Fitting a minibinder to ribosomal protein uL24

A surface crowded with lysine and arginine poses an awkward chemical problem: its side chains are flexible, charged and comfortable in water, so a binder has to repay the cost of holding them still. This site on the bacterial large ribosomal subunit protein uL24 mixes such residues with hydrophobic ones, mostly along strands and loops.

Target sequence: MEKIKKNDLVKVLSGKDRGKSGRVLKVLPKDNLVVVEGLNIRKRHRRPKRQGEKGQVVQVPSPIHISNAMLICPSCSKPQRTKSVLDDKGHRTRVCRKCGAKIP

Starting sequence of the 75-residue helical minibinder: GEEEDEELEYEFLQRVRERFGPSSARELERLQEVADLLIKRFGSVEEFARRMRRRLERGEARNFEEFMRLMRRML

Predicted complex (target, then binder):
């Protein structure tokens, strides 16, 4: 089970943010989505709530599909595939396929 | 606030998944593009989410493509 987790550093592989990287803020695993800090930002125009207030433009990160994100191994500092292995206590641990480092 | 808007967007995406299964990457891009336009038209994520929830609950769309057409008609 190769999974991207909260706080992973990931590189975006396609779309408008292709080649950029950022930390994972949230994972929506049933939806195959992740939210990455600073990426897939959408501008929202909000109407004034009261007379005399100006409308606002806010920036909101939106989810991207997990197929467009690849984990950056903290040991290699490059996007790498991982594999899931069982540790001595029966918990699943991710390891980098290239260097074998554990990815917590 | 911004955190509430994020939660409403996540709820919308979860409801779409529940009705039609997980979106592919292309389906997500198309969905988000139309959603941005509808949010702008309706003036808030709250109003967008309310209207989308109602449409999904009515069951008017049988699949994702029909839902996309329904959303575009609301533009």
């Amino acid at each position: 089970m190769e999974k991207i987790k909260k706080n992973d550093l990931v590189k975006v592989l396609s779309g408008k943010d292709r080649g950029k990287s950022g930390r994972v803020l949230k994972v929506l695993p049933k939806d195959n989505l992740v939210v990455v800090e600073g990426l897939n930002i959408r501008k929202r125009h909000r109407r004034p709530k009261r007379q005399g207030e100006k409308g606002q433009v806010v920036q909101v990160p939106s989810p991207i599909h997990i197929s467009n994100a690849m984990l950056i191994c903290p040991s290699c500092s490059k996007p790498q595939r991982t594999k899931s292995v069982l540790d001595d206590k029966g918990h699943r641990t991710r390891v980098c396929r290239k260097c074998g480092a554990k990815i917590p | 606030g911004e955190e509430e808007d994020e939660e409403l967007e996540y709820e919308f995406l979860q409801r779409v998944r529940e009705r039609f299964g997980p979106s592919s990457a292309r389906e997500l891009e198309r969905l988000q593009e139309v959603a941005d336009l509808l949010i702008k038209r309706f003036g808030s994520v709250e109003e967008f989410a309310r209207r989308m929830r109602r449409r999904l609950e009515r069951g008017e769309a049988r699949n994702f493509e029909e839902f996309m057409r329904l959303m575009r008609r609301m533009l």

Every structure here, and every gain, loss or tie, is computed rather than measured. Each design is compared with the template, the best sequence so far, and its mutations carry forward only if it improves on that template.

1. Problem: True or false: Arg17→Met + Leu28→Tyr would boost predicted affinity. Solution: False; it goes down. In the template, binder Arg17 lies against target Lys30 and forms a salt bridge with Asp31, while binder Leu28 nestles among target Leu33, Ile64 and His65. The variant cannot be placed reliably on the target. A lost charge pair or an oversized ring could be responsible, but this design cannot separate them.

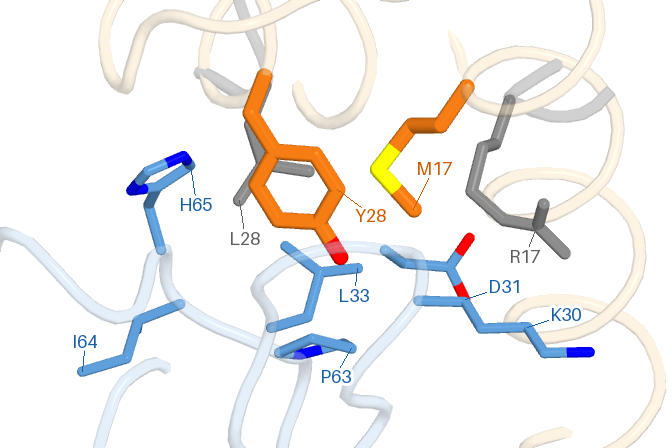
Arg17→Met + Leu28→Tyr overlaid on the template's pose, with old side chains in gray, new ones in orange, and target residues including Asp31, Leu33 and His65 in blue. Dashes in these pictures mark polar contacts in a single prediction; the discussion ignores those that don't recur across predictions.

2. Problem: Does Asp36→Trp + Gly43→Glu weaken or strengthen modelled binding? Solution: It weakens it. Asp36, on the binder's second helix, pairs with target Arg42 and Arg44, and the binder's loop residue Gly43 grazes target His45, Arg46 and Arg47. The new binding geometry is uncertain. Tryptophan cannot replace those salt bridges, and glutamate may restrict a loop suited to glycine, so either could hurt.

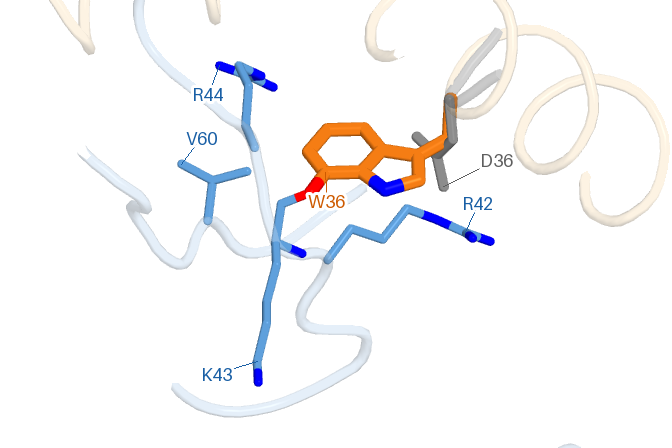
Asp36→Trp beside target Arg42, Lys43, Arg44 and Val60.

3. Problem: Is the predicted effect of Leu28→Ile on affinity enhancing, neutral or detrimental? Solution: Detrimental. The binder's leucine fits against target Leu33, Ile64 and His65, whereas the isoleucine variant has no dependable placement. Both residues are hydrophobic and equal in size, which suggests that shape matters: isoleucine branches closer to the backbone and is less at home in a helix.

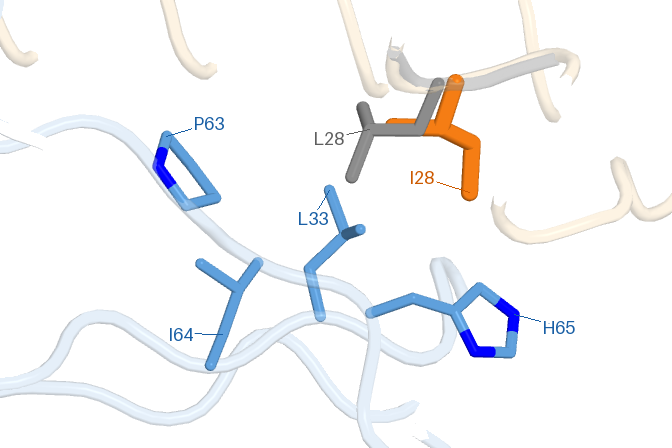
Leu28→Ile overlaid on the template's pose, near target Leu33, Pro63, Ile64 and His65.

4. Problem: True or false: Asp5→Glu would raise computed affinity. Solution: False; it falls. Asp5, on the binder's first helix, forms a salt bridge with target Arg46. Glutamate keeps the charge and adds one methylene group. The extra reach might spoil the pairing, but the modelled complex is too uncertain to show this.

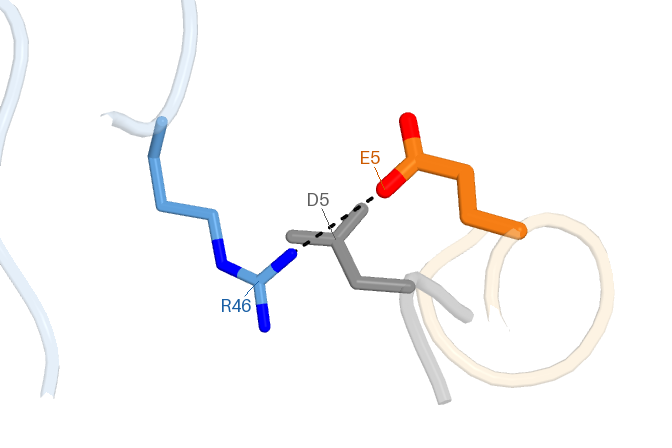
Asp5→Glu beside target Arg46.

5. Problem: Is Glu9→Pro expected to weaken or strengthen binding? Solution: To weaken it. Binder Glu9 pairs with target Arg44, and no clear binding mode emerges with proline. Proline removes both the charge and a backbone hydrogen bond donor within the first helix, so it may disturb the fold as well as the contact.

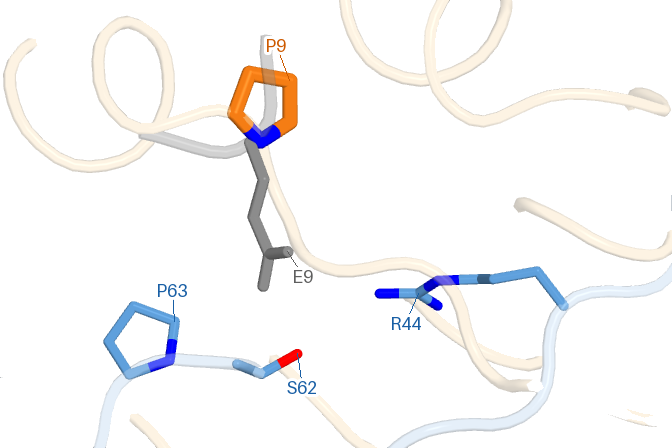
Glu9→Pro overlaid on the template's pose, near target Arg44, Ser62 and Pro63.

6. Problem: How would you classify Glu9→Arg + Tyr10→Glu for predicted affinity: enhancing, neutral or detrimental? Solution: Detrimental. Binder Glu9 offers a negative charge to target Arg44, and binder Tyr10 spreads across target Lys26, Leu28, Val35 and Pro63. The variant's contacts are unresolved. Repulsion between arginines and the exchange of a broad ring for an acid are both plausible causes.

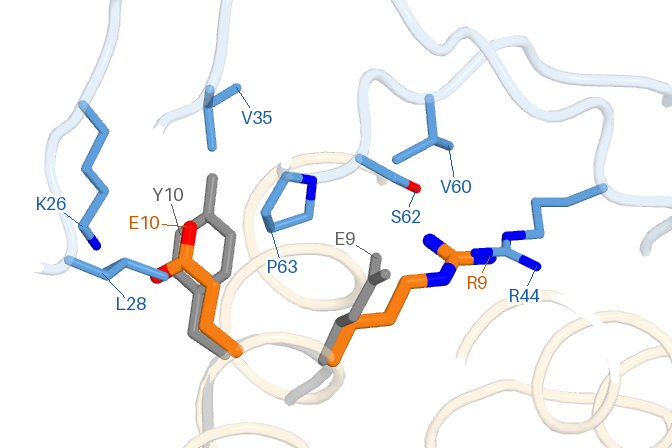
Glu9→Arg + Tyr10→Glu overlaid on the template's pose, near target Lys26, Leu28, Val35, Arg44 and Pro63.

7. Problem: True or false: Ser23→Asp would improve modelled affinity. Solution: False; it drops. Ser23 sits in the loop between the binder's first two helices and hydrogen bonds through its backbone to target His65. Aspartate could in principle keep that bond, yet the variant finds no convincing position on the target. A charged side chain may suit this loop poorly.

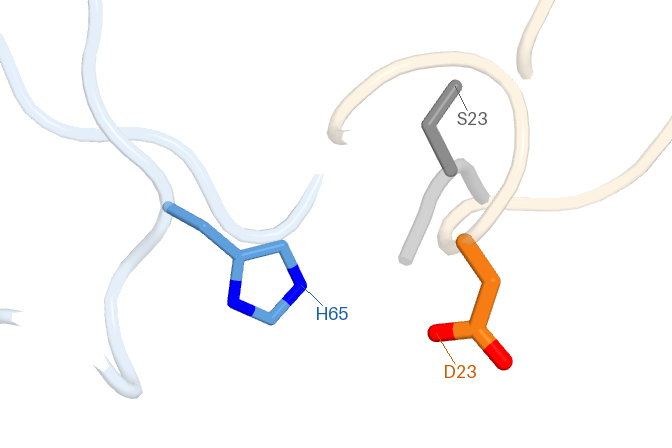
Ser23→Asp overlaid on the template's pose, near target His65.

8. Problem: Does Gln14→His weaken or strengthen predicted binding? Solution: It weakens it, and the starting sequence remains the template. Gln14, on the binder's first helix, only brushes target Asp31, and the histidine variant cannot be positioned with any certainty. So faint a contact does not explain the loss.

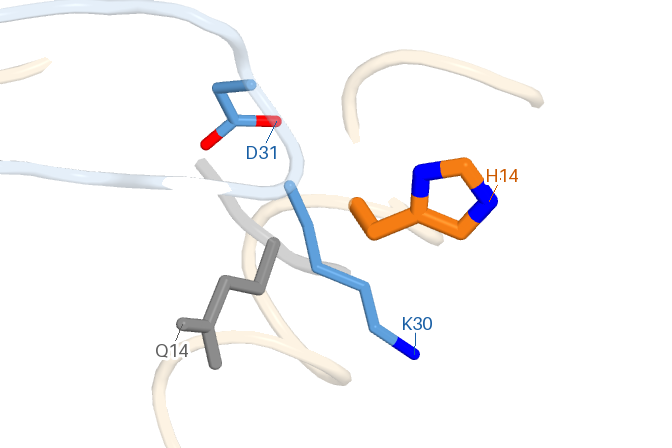
Gln14→His beside target Lys30 and Asp31.

9. Problem: Is Ser23→Met enhancing, neutral or detrimental for computed affinity? Solution: Enhancing, by a large margin, and this design becomes the template. Binder Met23 keeps the backbone hydrogen bond to target His65, while binder Gln32 gains a hydrogen bond to target Asn40. The methionine side chain adds no target contact, so the benefit looks indirect. It may settle the loop in a way that serine and aspartate do not.

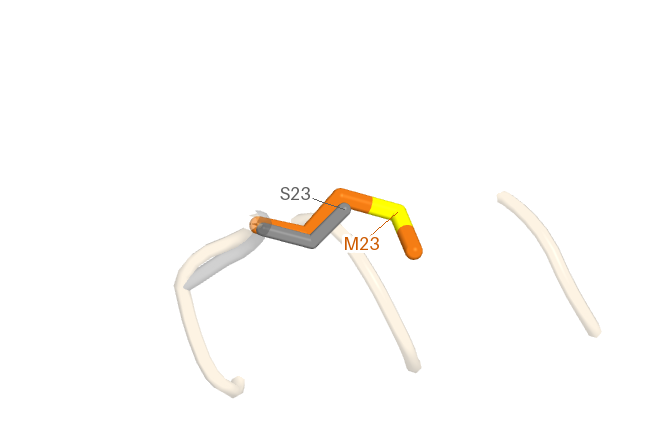
Ser23→Met, with no target residue close enough to be drawn.

10. Problem: True or false: Glu6→Met would boost predicted affinity. Solution: True; it goes up, and Met6 joins the template. Glu6, on the binder's first helix, only skims target Val60 and Pro61, whereas methionine rests against Val60. A flexible nonpolar chain probably suits this small hydrophobic patch better than an acid does, however basic the wider surface is.

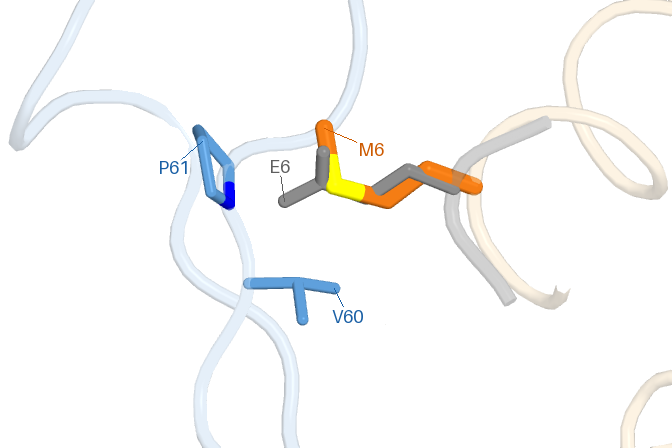
Glu6→Met beside target Val60 and Pro61.

11. Problem: Does Glu33→Asp + Ile39→Tyr weaken or strengthen modelled binding? Solution: It strengthens it, and both mutations carry forward. On the binder's second helix, Asp33 turns a glancing contact with target Arg42 into a salt bridge, and Tyr39 lies against target Arg44 as isoleucine did. Binder Glu9 also gains a hydrogen bond to target Ser62, and binder Gly43 bonds backbone to backbone with target Arg47. Aromatic rings often pair well with arginine, but neither mutation can be credited alone.

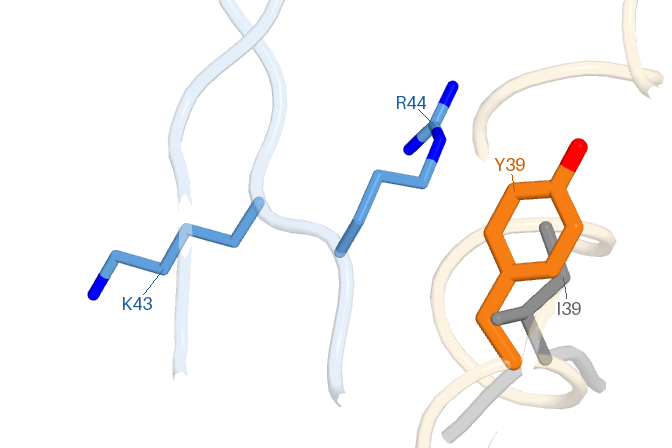
Ile39→Tyr beside target Lys43 and Arg44.

12. Problem: Is the expected effect of Gln32→His on affinity enhancing, neutral or detrimental? Solution: Detrimental. At this position on the binder's second helix, both residues lean on target Arg42 and hydrogen bond to the backbone of target Pro63. Only glutamine also bonds to target Asn40. Its flexible amide seems able to serve two partners where the ring serves one.

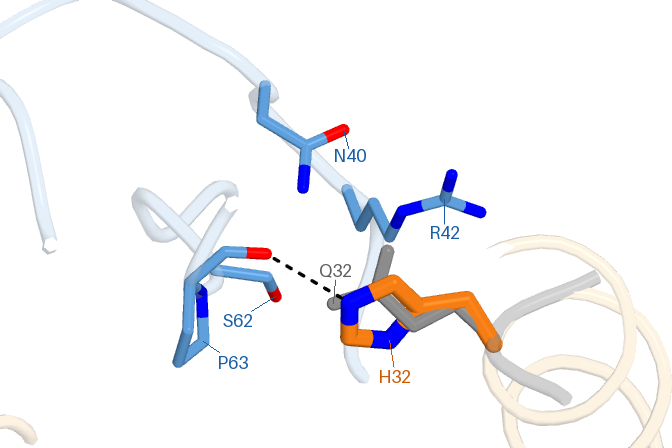
Gln32→His among target Asn40, Arg42, Ser62 and Pro63.

13. Problem: True or false: Gln14→Arg would raise computed affinity. Solution: False; it stays about level, so the template keeps Gln14. The binder's glutamine lightly touches target Leu28 and Asp31, and arginine retains only a marginal contact with Asp31. No salt bridge forms despite the opposite charges, which may be why little changes.

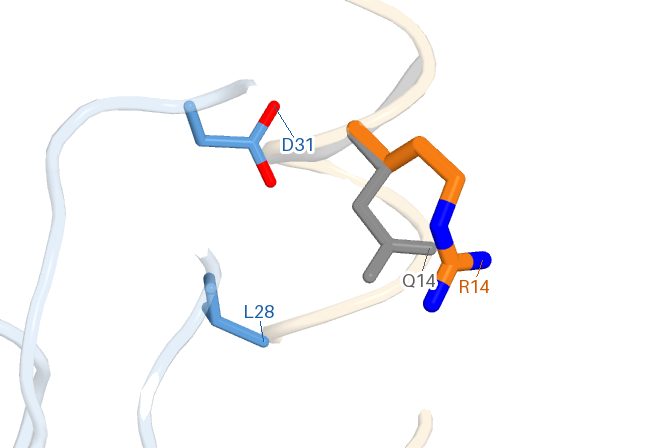
Gln14→Arg beside target Leu28 and Asp31.

14. Problem: Does Ala25→Tyr + Leu28→Met weaken or strengthen predicted binding? Solution: It weakens it greatly. Binder Tyr25 keeps alanine's contact with target His65, reaches Asn68 and hydrogen bonds to Ser14. Binder Met28 still meets target Leu33 but trades Ile64 and His65 for Pro63. Losing leucine's fit or crowding the start of the second helix could outweigh the added contacts.

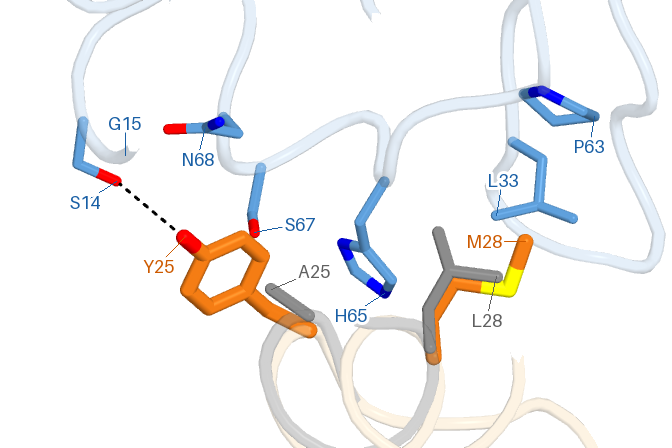
Ala25→Tyr + Leu28→Met near target Ser14, Leu33, Pro63, His65 and Asn68.

15. Problem: How would you classify Asp33→Pro for modelled affinity: enhancing, neutral or detrimental? Solution: Roughly neutral, and Asp33 stays. The salt bridge to target Arg42 fades to a faint touch, while binder Pro22 gains contact with target Asp31. Either that contact compensates or the bridge contributes little. The tolerance for proline within a helix remains unexplained.

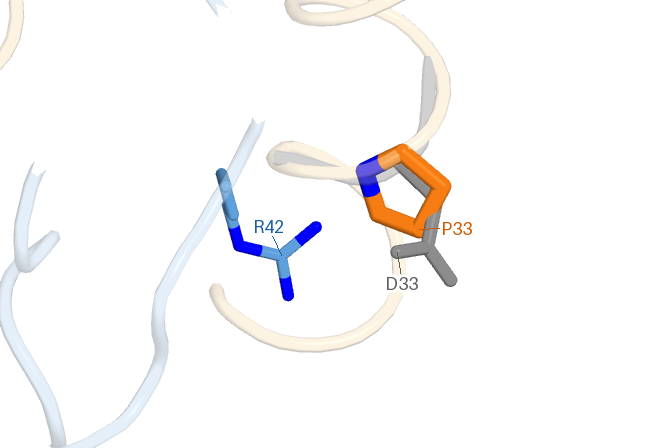
Asp33→Pro beside target Arg42.

16. Problem: True or false: Glu46→Arg would improve predicted affinity. Solution: False; it is about the same. Glu46, on the binder's third helix, just reaches the target's Arg46. Its replacement has no stable target contact, and binder Val45 loses its contact with target Arg44. Both interactions appear to be peripheral.

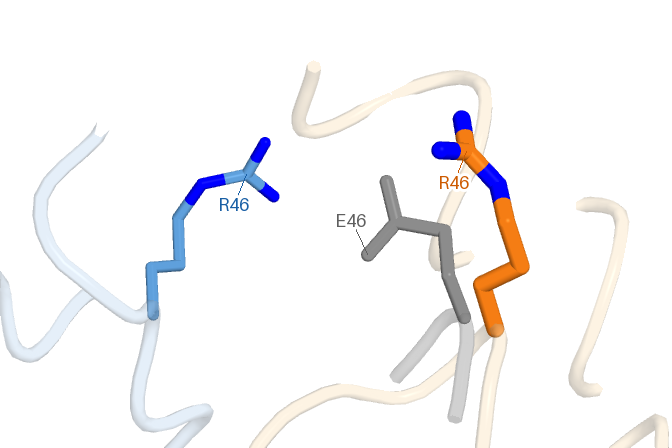
Binder Glu46→Arg beside the target's own Arg46.

17. Problem: Does Glu47→Gln weaken or strengthen computed binding? Solution: Neither; it holds roughly steady. This position on the binder's third helix makes no lasting target contact with either side chain, so its charge probably matters little. A backbone hydrogen bond from binder Arg41 to target Arg47 appears, without evident benefit.

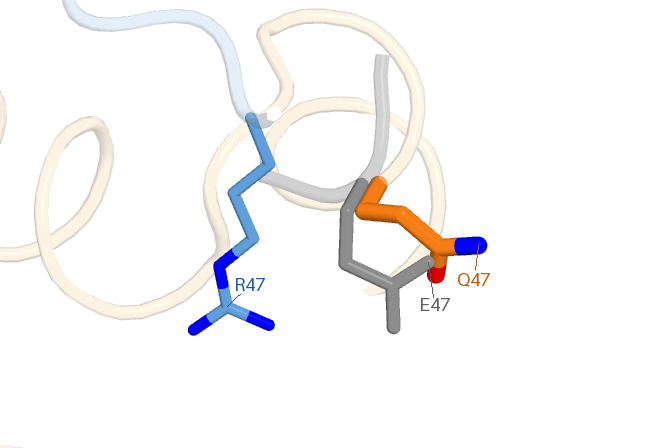
Binder Glu47→Gln near target Arg47.

18. Problem: Is Ala25→Tyr + Lys40→Glu enhancing, neutral or detrimental for predicted affinity? Solution: Detrimental. Binder Tyr25 again adds target Ser14 and Asn68 to the existing His65 contact, and binder position 40 rests on target His45 as either lysine or glutamate. Tyr25 is shared by two losing designs, which makes its bulk a suspect, though neither design isolates it.

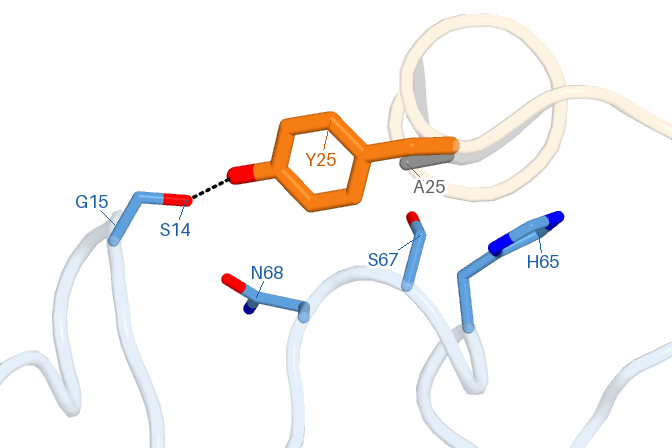
Ala25→Tyr near target Ser14, Gly15, His65, Ser67 and Asn68.

19. Problem: True or false: Ser24→Gln would boost modelled affinity. Solution: False; it stays about level. This binder loop residue only grazes target His65, before and after. The longer polar side chain apparently finds nothing more to hold.

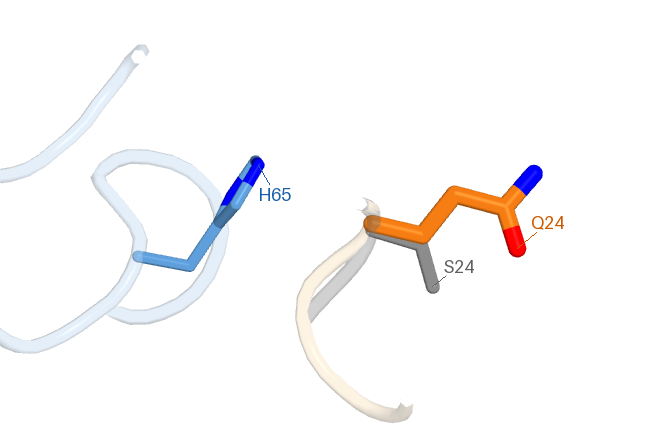
Ser24→Gln beside target His65.

The best sequence overall is design 11, which carries Glu6→Met + Ser23→Met + Glu33→Asp + Ile39→Tyr. It is predicted to bind far better than the starting sequence, and its interface is modelled with confidence.

Best sequence: GEEEDMELEYEFLQRVRERFGPMSARELERLQDVADLLYKRFGSVEEFARRMRRRLERGEARNFEEFMRLMRRML

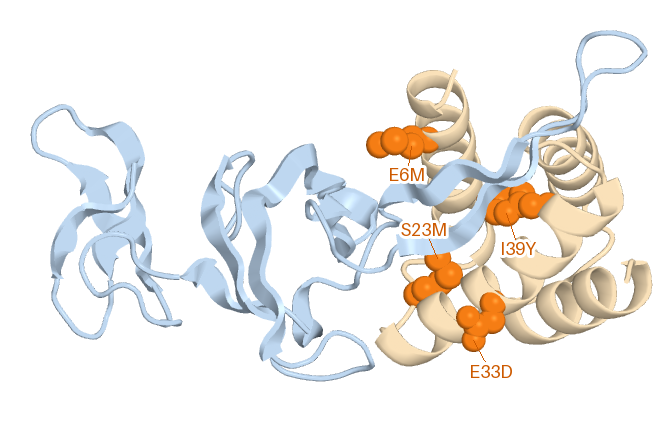
The whole final complex, with the target in pale blue, the binder in pale orange and the side chains that differ from the start as orange spheres.

So what does uL24 want from a binder? The predictions favor acids placed directly opposite its arginines: binder Asp5 facing target Arg46, Glu9 facing Arg44, and Asp36 facing both Arg42 and Arg44. The salt bridge from binder Asp33 looks more dispensable.

Alongside those charges, they favor well-fitted nonpolar contacts. Binder Met6 covers target Val60 and Pro61, binder Tyr10 and Leu13 gather around target Pro63, and binder Leu28 sits against target Leu33, Ile64 and His65, where even isoleucine does worse. They also favor glutamine at binder position 32, linking target Asn40 to the Pro63 backbone, and methionine at position 23, which gives the largest predicted gain, apparently indirectly. Binder Tyr39 against target Arg44 is supported only as part of a pair of mutations.

The predictions argue against aspartate at binder position 23, histidine at 14 or 32, proline at 9 and a longer acid at 5. They also suggest caution about enlarging Ala25 or replacing Tyr10 or Asp36, although that evidence comes from combined mutations. The changes tried at binder positions 24, 46 and 47, on the rim of the interface or beyond it, make little predicted difference.